Target, a RidA family protein from Gammaproteobacteria: MQKDIISTDKAPQAIGTYSQAISVMGGTTVYLSGQIPLIPETMEMVEGDISTQIHQVFKNLTAVCEAADGDLNNIVKLNIFLTDLGHFPIVNTIMAQYFAQPYPARAAVGVKELPKAAQVEMDAVFVK

Starting nanobody: QVQLQESGGGLVEAGGSLRLSCLGSGLTSRLIDVGWFRQAPGKEREFVASIILLDSITNYADSVKGRFTISRDNAKNTVYLQMSSLKPEDTAVYYCAGELKDLSQVWGQGTQVTVSS

Predicted structure:
């Protein structure tokens, strides 16, 4: 499996914790279902501020990545759904704690609501 | 409104060092990331280094790892790029760029770095 960053100065450059595009040749592609900040043992929403909830989502994604014999750095595309886009800078900062370069391609979207009244959900594409 | 201004460019011999500064002015509290990019003549602009302002997490292009260090001084609203072990292939116009909370970007006008052999 070969993974490369695609970049161009003919589009807005990537400054934050993302890449303009990621190309992948070979490997196994795994589509990760969305994760909300549920604690796996209790199936209850983690208590705390938005930062705590974002960390729980990344913990859940990490567990799924590990079950696929990889880690979060195998993620090539991350989709972020927020009920308040004002929280996006917090996601951007926390991503840097979980991912190393090259960062995944990324999208963030404001949505009306998420399952179980969650404030954040993420899904991803993983390649190993 | 946020504005960024680079300074510190110049002519330096190979193996030498140079420190670039990126001074922020205006509503700088709206910045969330700052990065350095460079463009050599006839080439596309490329990523050099970045810093996430909240946690000071830094990132580097492979070509500069171990030679360049990005840092910040909040009191001066300034981000620095310390360049060491400079090579002729580091010759370029260096730009600093910022990403704001609303995902808009601001770019400086650039500063020339020339590394002579």
């Amino acid at each position: 499996m070969q993974k490369d960053i695609i970049s161009t100065d003919k589009a807005p450059q990537a400054i934050g914790t993302y890449s303009q595009a990621i190309s992948v040749m070979g490997g196994t592609t795994v589509y990760l279902s969305g994760q909300i900040p549920l604690i796996p043992e209790t199936m209850e929403m983690v208590e705390g501020d938005i930062s705590t909830q974002i960390h729980q989502v990344f913990k859940n994604l990490t567990a799924v990545c590990e079950a696929a014999d990889g880690d979060l750095n195998n993620i090539v595309k991350l989709n972020i759904f927020l009920t308040d886009l004002g929280h996006f800078p917090i996601v951007n900062t926390i991503m840097a704690q979980y991912f190393a370069q090259p960062y995944p391609a990324r999208a963030a979207v404001g949505v009306k609501e998420l399952p179980k009244a969650a404030q954040v959900e993420m899904d991803a594409v993983f390649v190993k | 409104q946020v504005q960024l201004q680079e300074s510190g460019g110049g002519l330096v011999e190979a193996g030498g060092s140079l420190r670039l500064s990126c001074l922020g002015s205006g509503l700088t509290s709206r910045l969330i990331d700052v990065g350095w990019f460079r463009q050599a003549p006839g080439k596309e602009r490329e990523f050099v280094a970045s810093i996430i302002l909240l946690d000071s997490i830094t990132n580097y292009a492979d070509s500069v790892k171990g030679r360049f260090t990005i840092s910040r001084d909040n009191a001066k609203n300034t981000v620095y790029l310390q360049m060491s072990s400079l090579k002729p292939e580091d010759t370029a116009v260096y730009y600093c760029a910022g990403e704001l909370k609303d995902l808009s970007q601001v770019w400086g006008q650039g500063t020339q770095v020339t590394v002579s052999s």

The site had two main parts. A target loop from D9 to Y18, containing Q13, I15 and G16, met the nanobody's framework and CDRs. A helical stretch from F88 to Q97, together with nearby Q101 and Y103, also faced the CDRs. Residues are numbered sequentially along each chain, not by an antibody scheme.

All structures and shifts in binding were computed, and none was checked by experiment. Each design was built from and compared with the best so far, called the parent. Changes were always made in the binder.

## Design 1: I32->V

Predicted affinity decreased with I32->V. This CDR1 residue lay against target P89 both before and after. Valine is one carbon smaller, so it probably covered the proline ring less fully.

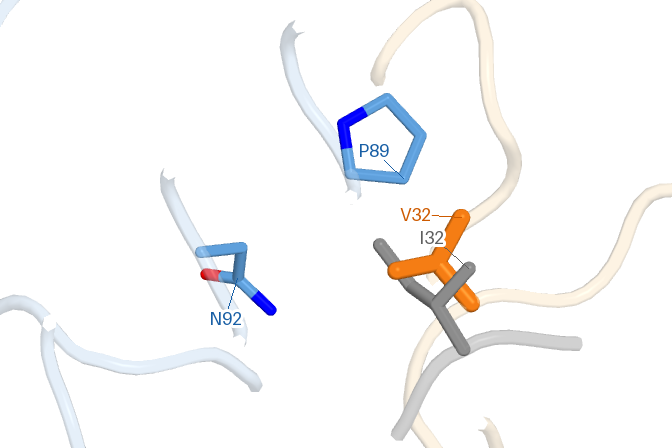
I32->V near target P89 and N92, with the old side chain gray, the new one orange and target residues blue. Dashes in these pictures mark polar contacts in a single prediction; the text follows the consensus of the predictions, so the two can differ.

## Design 2: I57->L

The CDR2 change I57->L left predicted binding about the same, and the parent was retained. Both isomers rested on target A96, whose small methyl group seemed indifferent to their branching.

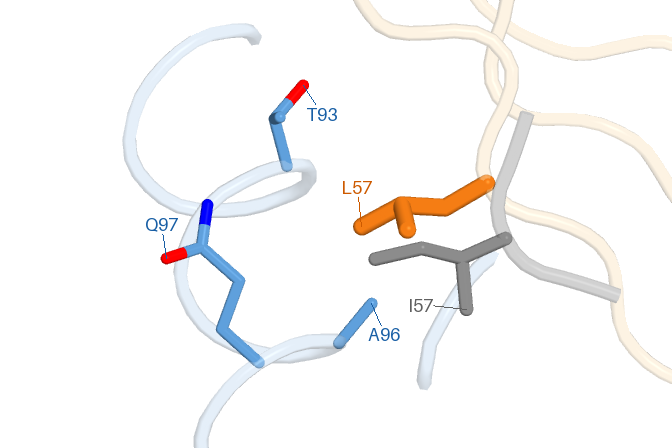
I57->L near target T93, A96 and Q97.

## Design 3: E99->I

E99->I in CDR3 was predicted to diminish binding greatly. Glutamate had lain against target I15, but the variant could not be placed reliably on the target. Although isoleucine might seem a natural partner for I15, the position may have needed glutamate's reach or polar tip.

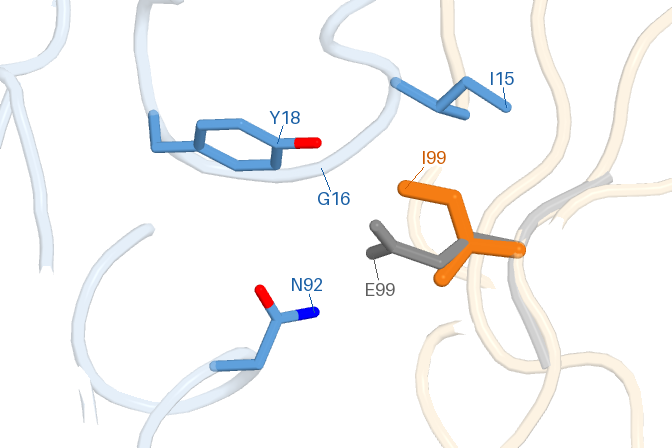
E99->I overlaid on the parent's pose, near target I15, G16, Y18 and N92.

## Design 4: I32->L and D55->P

With I32->L and D55->P, the modelled interface improved, and this design became the parent. In CDR1, L32 kept the contact with target P89 and also reached N92. In CDR2, D55 had rested on target T93, whereas P55 only grazed T93 and Q97. Binder I52 also traded target T93 for G16 and A96. Leucine's shape or a loop stiffened by proline could have helped, but their contributions were not separated.

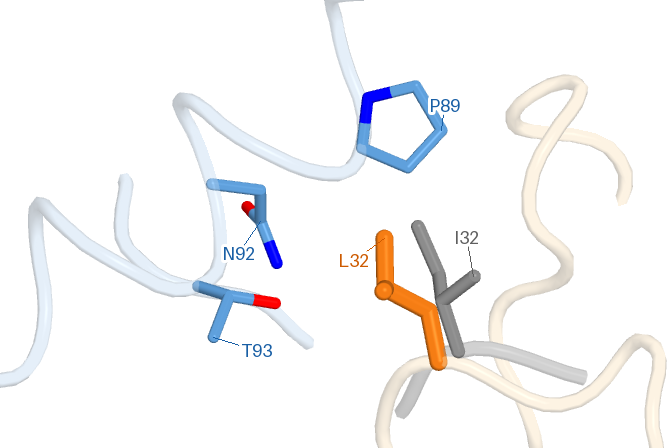
I32->L near target P89, N92 and T93.

## Design 5: P55->H and L103->I

Predicted affinity held steady after P55->H and L103->I, and neither was kept. H55 leaned on target Q97 more than proline had, while CDR3 position 103 stayed against target F88. Binder E99 gained contact with target Y18 as binder I52 lost target G16, so gains and losses may have cancelled.

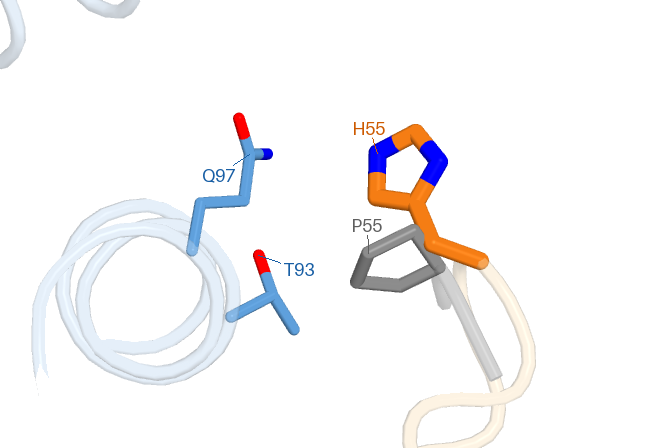
P55->H near target T93 and Q97.

## Design 6: D33->Y

D33->Y caused a large decrease in predicted affinity. The CDR1 aspartate had bridged both parts of the site, touching target I15 and G16 and hydrogen bonding to N92. No dependable complex emerged with tyrosine, whose ring was probably too bulky for this junction.

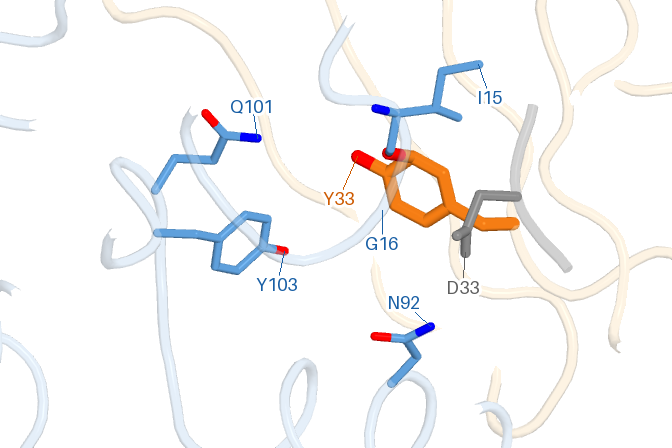
D33->Y near target I15, G16, N92 and Y103.

## Design 7: S50->L and L103->I

Combining S50->L with L103->I made the modelled interface deteriorate sharply. In CDR2, S50 had only brushed target I15, whereas L50 pressed on G16. Binder I103 still met target F88. Some contacts formed elsewhere, but binder D33 lost target G16, and framework R45 lost its backbone hydrogen bonds to target D9 and Q13. Because L103->I had been tolerated in design 5, added bulk at position 50 was the likelier cause.

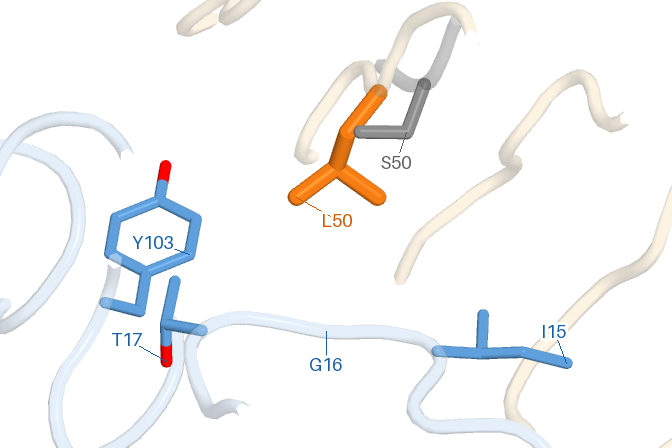
S50->L near target I15, G16, T17 and Y103.

## Design 8: L32->I and D33->N

Together, L32->I and D33->N were predicted to diminish binding. I32 touched target N92 but lost P89, while N33 preserved aspartate's contacts, including the hydrogen bond to target N92. Either poorer coverage of the proline or removal of the negative charge could have been responsible.

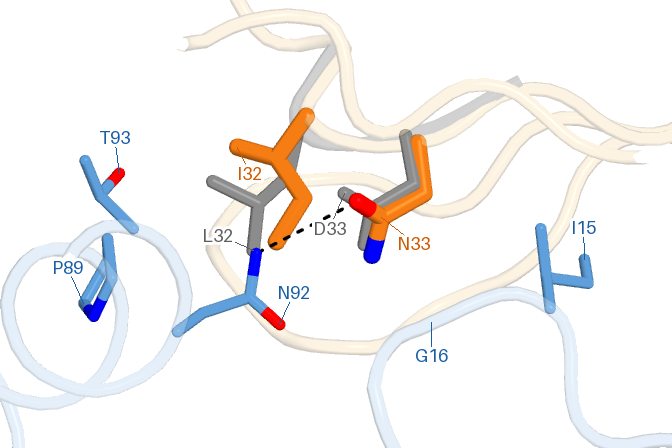
D33->N and L32->I near target I15, G16, P89 and N92.

## Design 9: L103->M

L103->M was predicted to boost binding and was carried forward in the new parent. Like leucine, methionine lay against target F88, and binder E99 now reached target Y18. A flexible, sulfur-containing chain may have fitted the aromatic ring better. Contact with Y18 had also appeared in design 5 without a net gain, so it was not clearly the explanation.

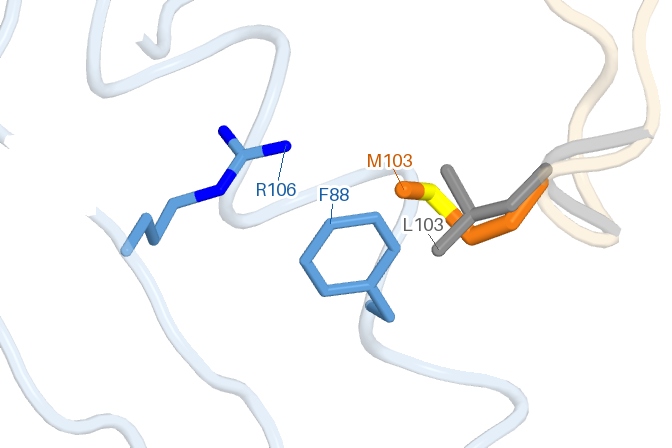
L103->M near target F88 and R106.

## Design 10: P55->G and Q105->I

Predicted affinity decreased steeply with P55->G and Q105->I. G55 made no lasting contact. In CDR3, I105 still touched target I15 but could not replace glutamine's hydrogen bond to the target Q13 backbone. Binder D33 and I52 lost contacts with the target loop, and binder E99 lost a hydrogen bond to target Y18. A looser CDR2 and the missing amide were both plausible causes.

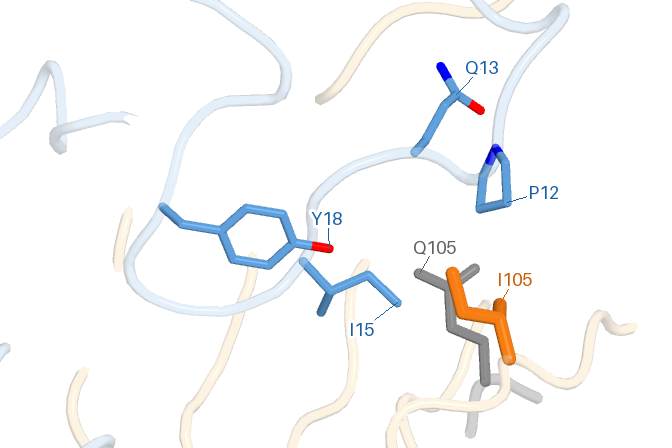
Q105->I near target P12, Q13, I15 and Y18.

## Design 11: I52->L and Q105->K

The pair I52->L and Q105->K was predicted to diminish binding severely. In CDR2, I52 had spanned target G16, T17 and A96, while binder Q105 had bonded to the target Q13 backbone. The variant had no reliable binding orientation, so its contacts could not show which change mattered.

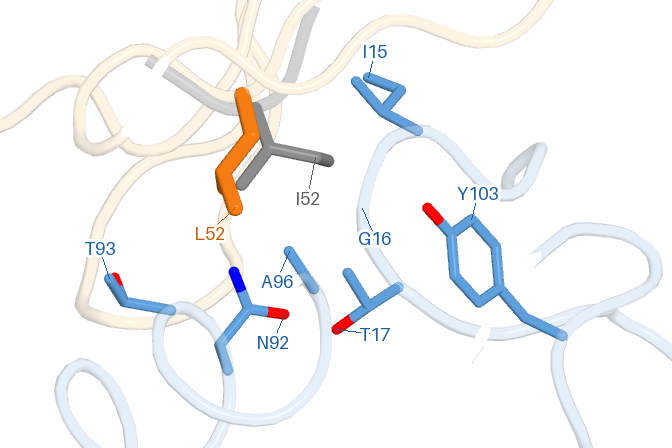
I52->L overlaid on the parent's pose, near target G16, T17 and A96.

## Design 12: G35->D and P55->R

After G35->D and P55->R, predicted affinity was far lower. G35 in CDR1 had just skimmed target I15, and binder P55 had sat lightly over the target helix. The new complex could not be modelled with confidence. A charge crowded beside hydrophobic I15 would likely be costly, although arginine may also have contributed.

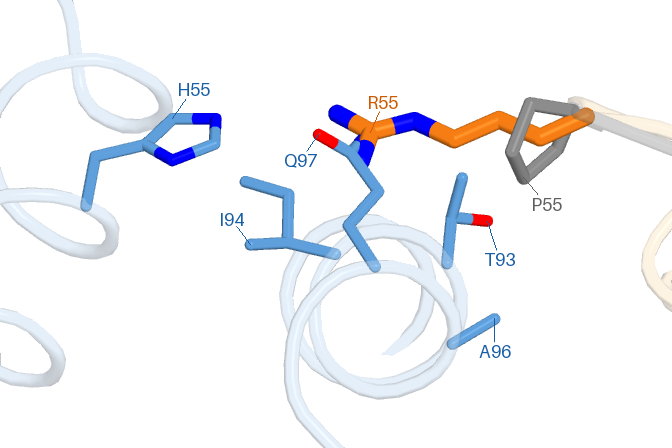
P55->R overlaid on the parent's pose, near target T93, A96 and Q97.

## Design 13: N59->Q

The modelled interface deteriorated with N59->Q in CDR2. Both amides touched target Q101 and Y103 and hydrogen bonded to Y103, so the contacts did not explain the result. The longer chain may have been harder to hold in place.

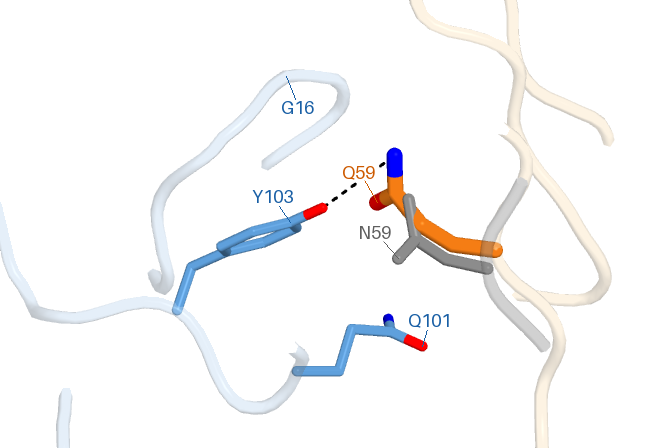
N59->Q near target G16, Q101 and Y103.

## Design 14: L32->H and P55->F

Introducing L32->H and P55->F greatly decreased predicted affinity. H32 left target P89, lay against N92 and T93, and hydrogen bonded to the T93 backbone. Binder F55 met target Q97. Meanwhile, binder D33 and R45 lost their hydrogen bonds to target N92 and Q13, respectively, and binder I52 lost target G16. The rings apparently made local contacts at the expense of the wider fit.

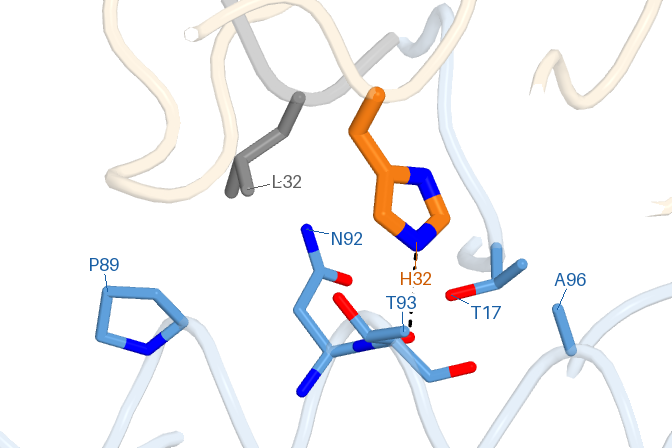
L32->H near target P89, N92 and T93.

## Design 15: G35->E and K101->N

A large loss of binding was predicted for G35->E with K101->N. In the parent, G35 had lain close to target I15, and K101 of CDR3 had rested on target P89. The variant gave no trustworthy arrangement. As in design 12, an acid at position 35 was suspect but was not tested alone.

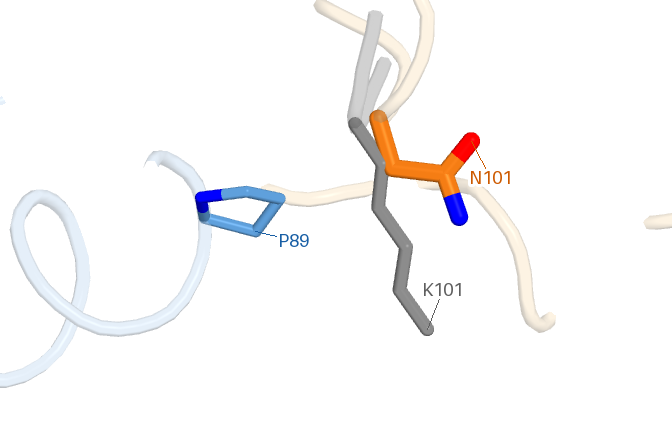
K101->N overlaid on the parent's pose, near target P89.

## Design 16: L54->Y and Q105->L

With L54->Y and Q105->L, the modelled interface deteriorated markedly. In CDR2, tyrosine kept little of leucine's contact with target T93. Binder L105 touched target P12 and I15 but lacked the hydrogen bond to Q13, and binder E99 parted from target Y18. Extra hydrophobic contact seemed a poor substitute for these polar links, though either change could have done the damage.

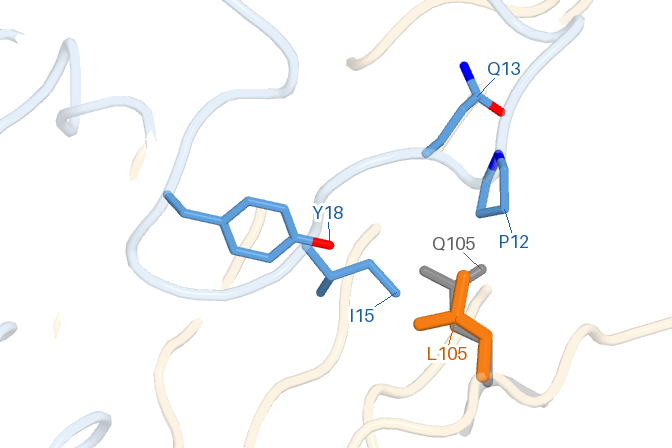
Q105->L near target P12, Q13, I15 and Y18.

## Design 17: S50->T

S50->T decreased predicted affinity. Serine had hardly met target I15, whereas threonine hydrogen bonded to its backbone, so the contacts alone did not account for the loss. Taken with design 7, the result suggested little room for a larger side chain.

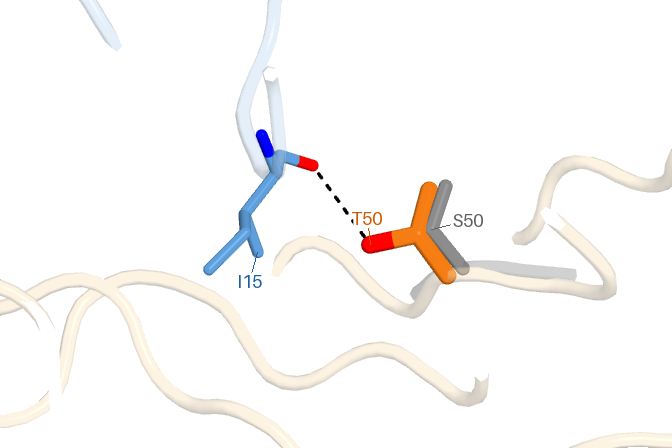
S50->T near target I15.

## Design 18: N59->I

N59->I was predicted to diminish binding. Isoleucine stayed against target Q101 and Y103 but gave up the hydrogen bond to Y103. Binder S50 and L54 gained hydrogen bonds, while binder D33, I52 and W107 each lost a contact. Since glutamine had also fallen short, position 59 seemed to favor an amide of asparagine's length.

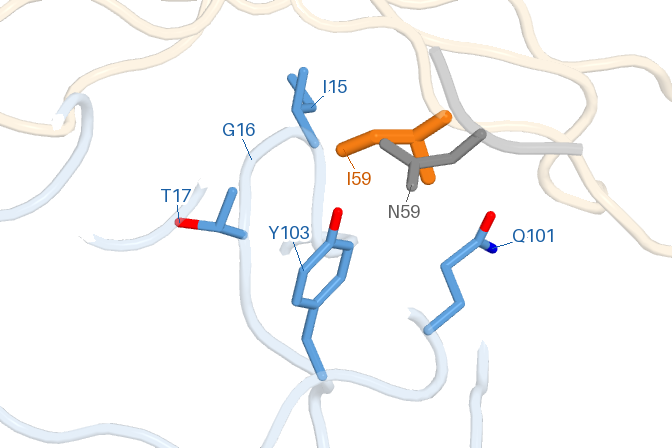
N59->I near target G16, Q101 and Y103.

## The resulting nanobody

Design 9 was the best overall. It carried I32->L, D55->P and L103->M, and its predicted binding was far better than that of the start, with a confidently modelled interface.

Final sequence: QVQLQESGGGLVEAGGSLRLSCLGSGLTSRLLDVGWFRQAPGKEREFVASIILLPSITNYADSVKGRFTISRDNAKNTVYLQMSSLKPEDTAVYYCAGELKDMSQVWGQGTQVTVSS

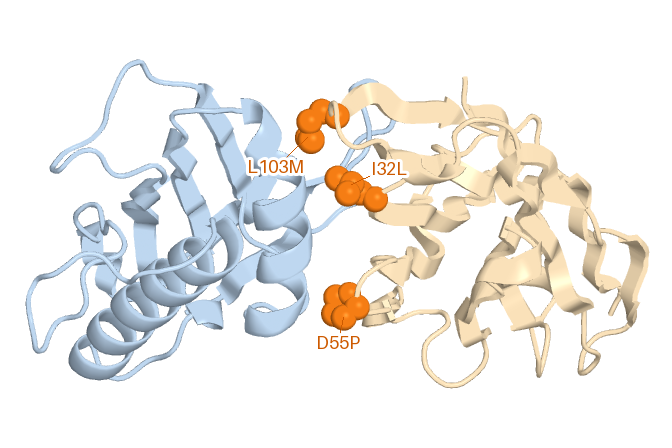
The final complex, with the target pale blue, the binder pale orange and side chains that differ from the start as orange spheres.

## What the target favored

Along the target helix, the predictions favored nonpolar binder side chains of particular shapes: methionine at 103 against F88, leucine at 32 over P89 and N92, leucine at 54 on T93, and isoleucine or leucine at 57 on A96. The gain with L32 came only alongside P55. Binder I52 linked this helix to the target loop.

Elsewhere they favored keeping polar partners: binder D33 for target N92, binder N59 for target Y103, binder E99 for target Y18, and binder Q105 for the target Q13 backbone, although Q105 was only replaced in pairs. The framework also carried the interface, with aromatic F37 and W107 against target Q13 and backbone hydrogen bonds joining binder R45 to target D9 and Q13.

The predictions argued against bulk at binder positions 33 and 50, isoleucine at 59 or 99, and, less certainly, acids at 35. They favored refining hydrophobic fit while leaving the existing hydrogen bonds intact.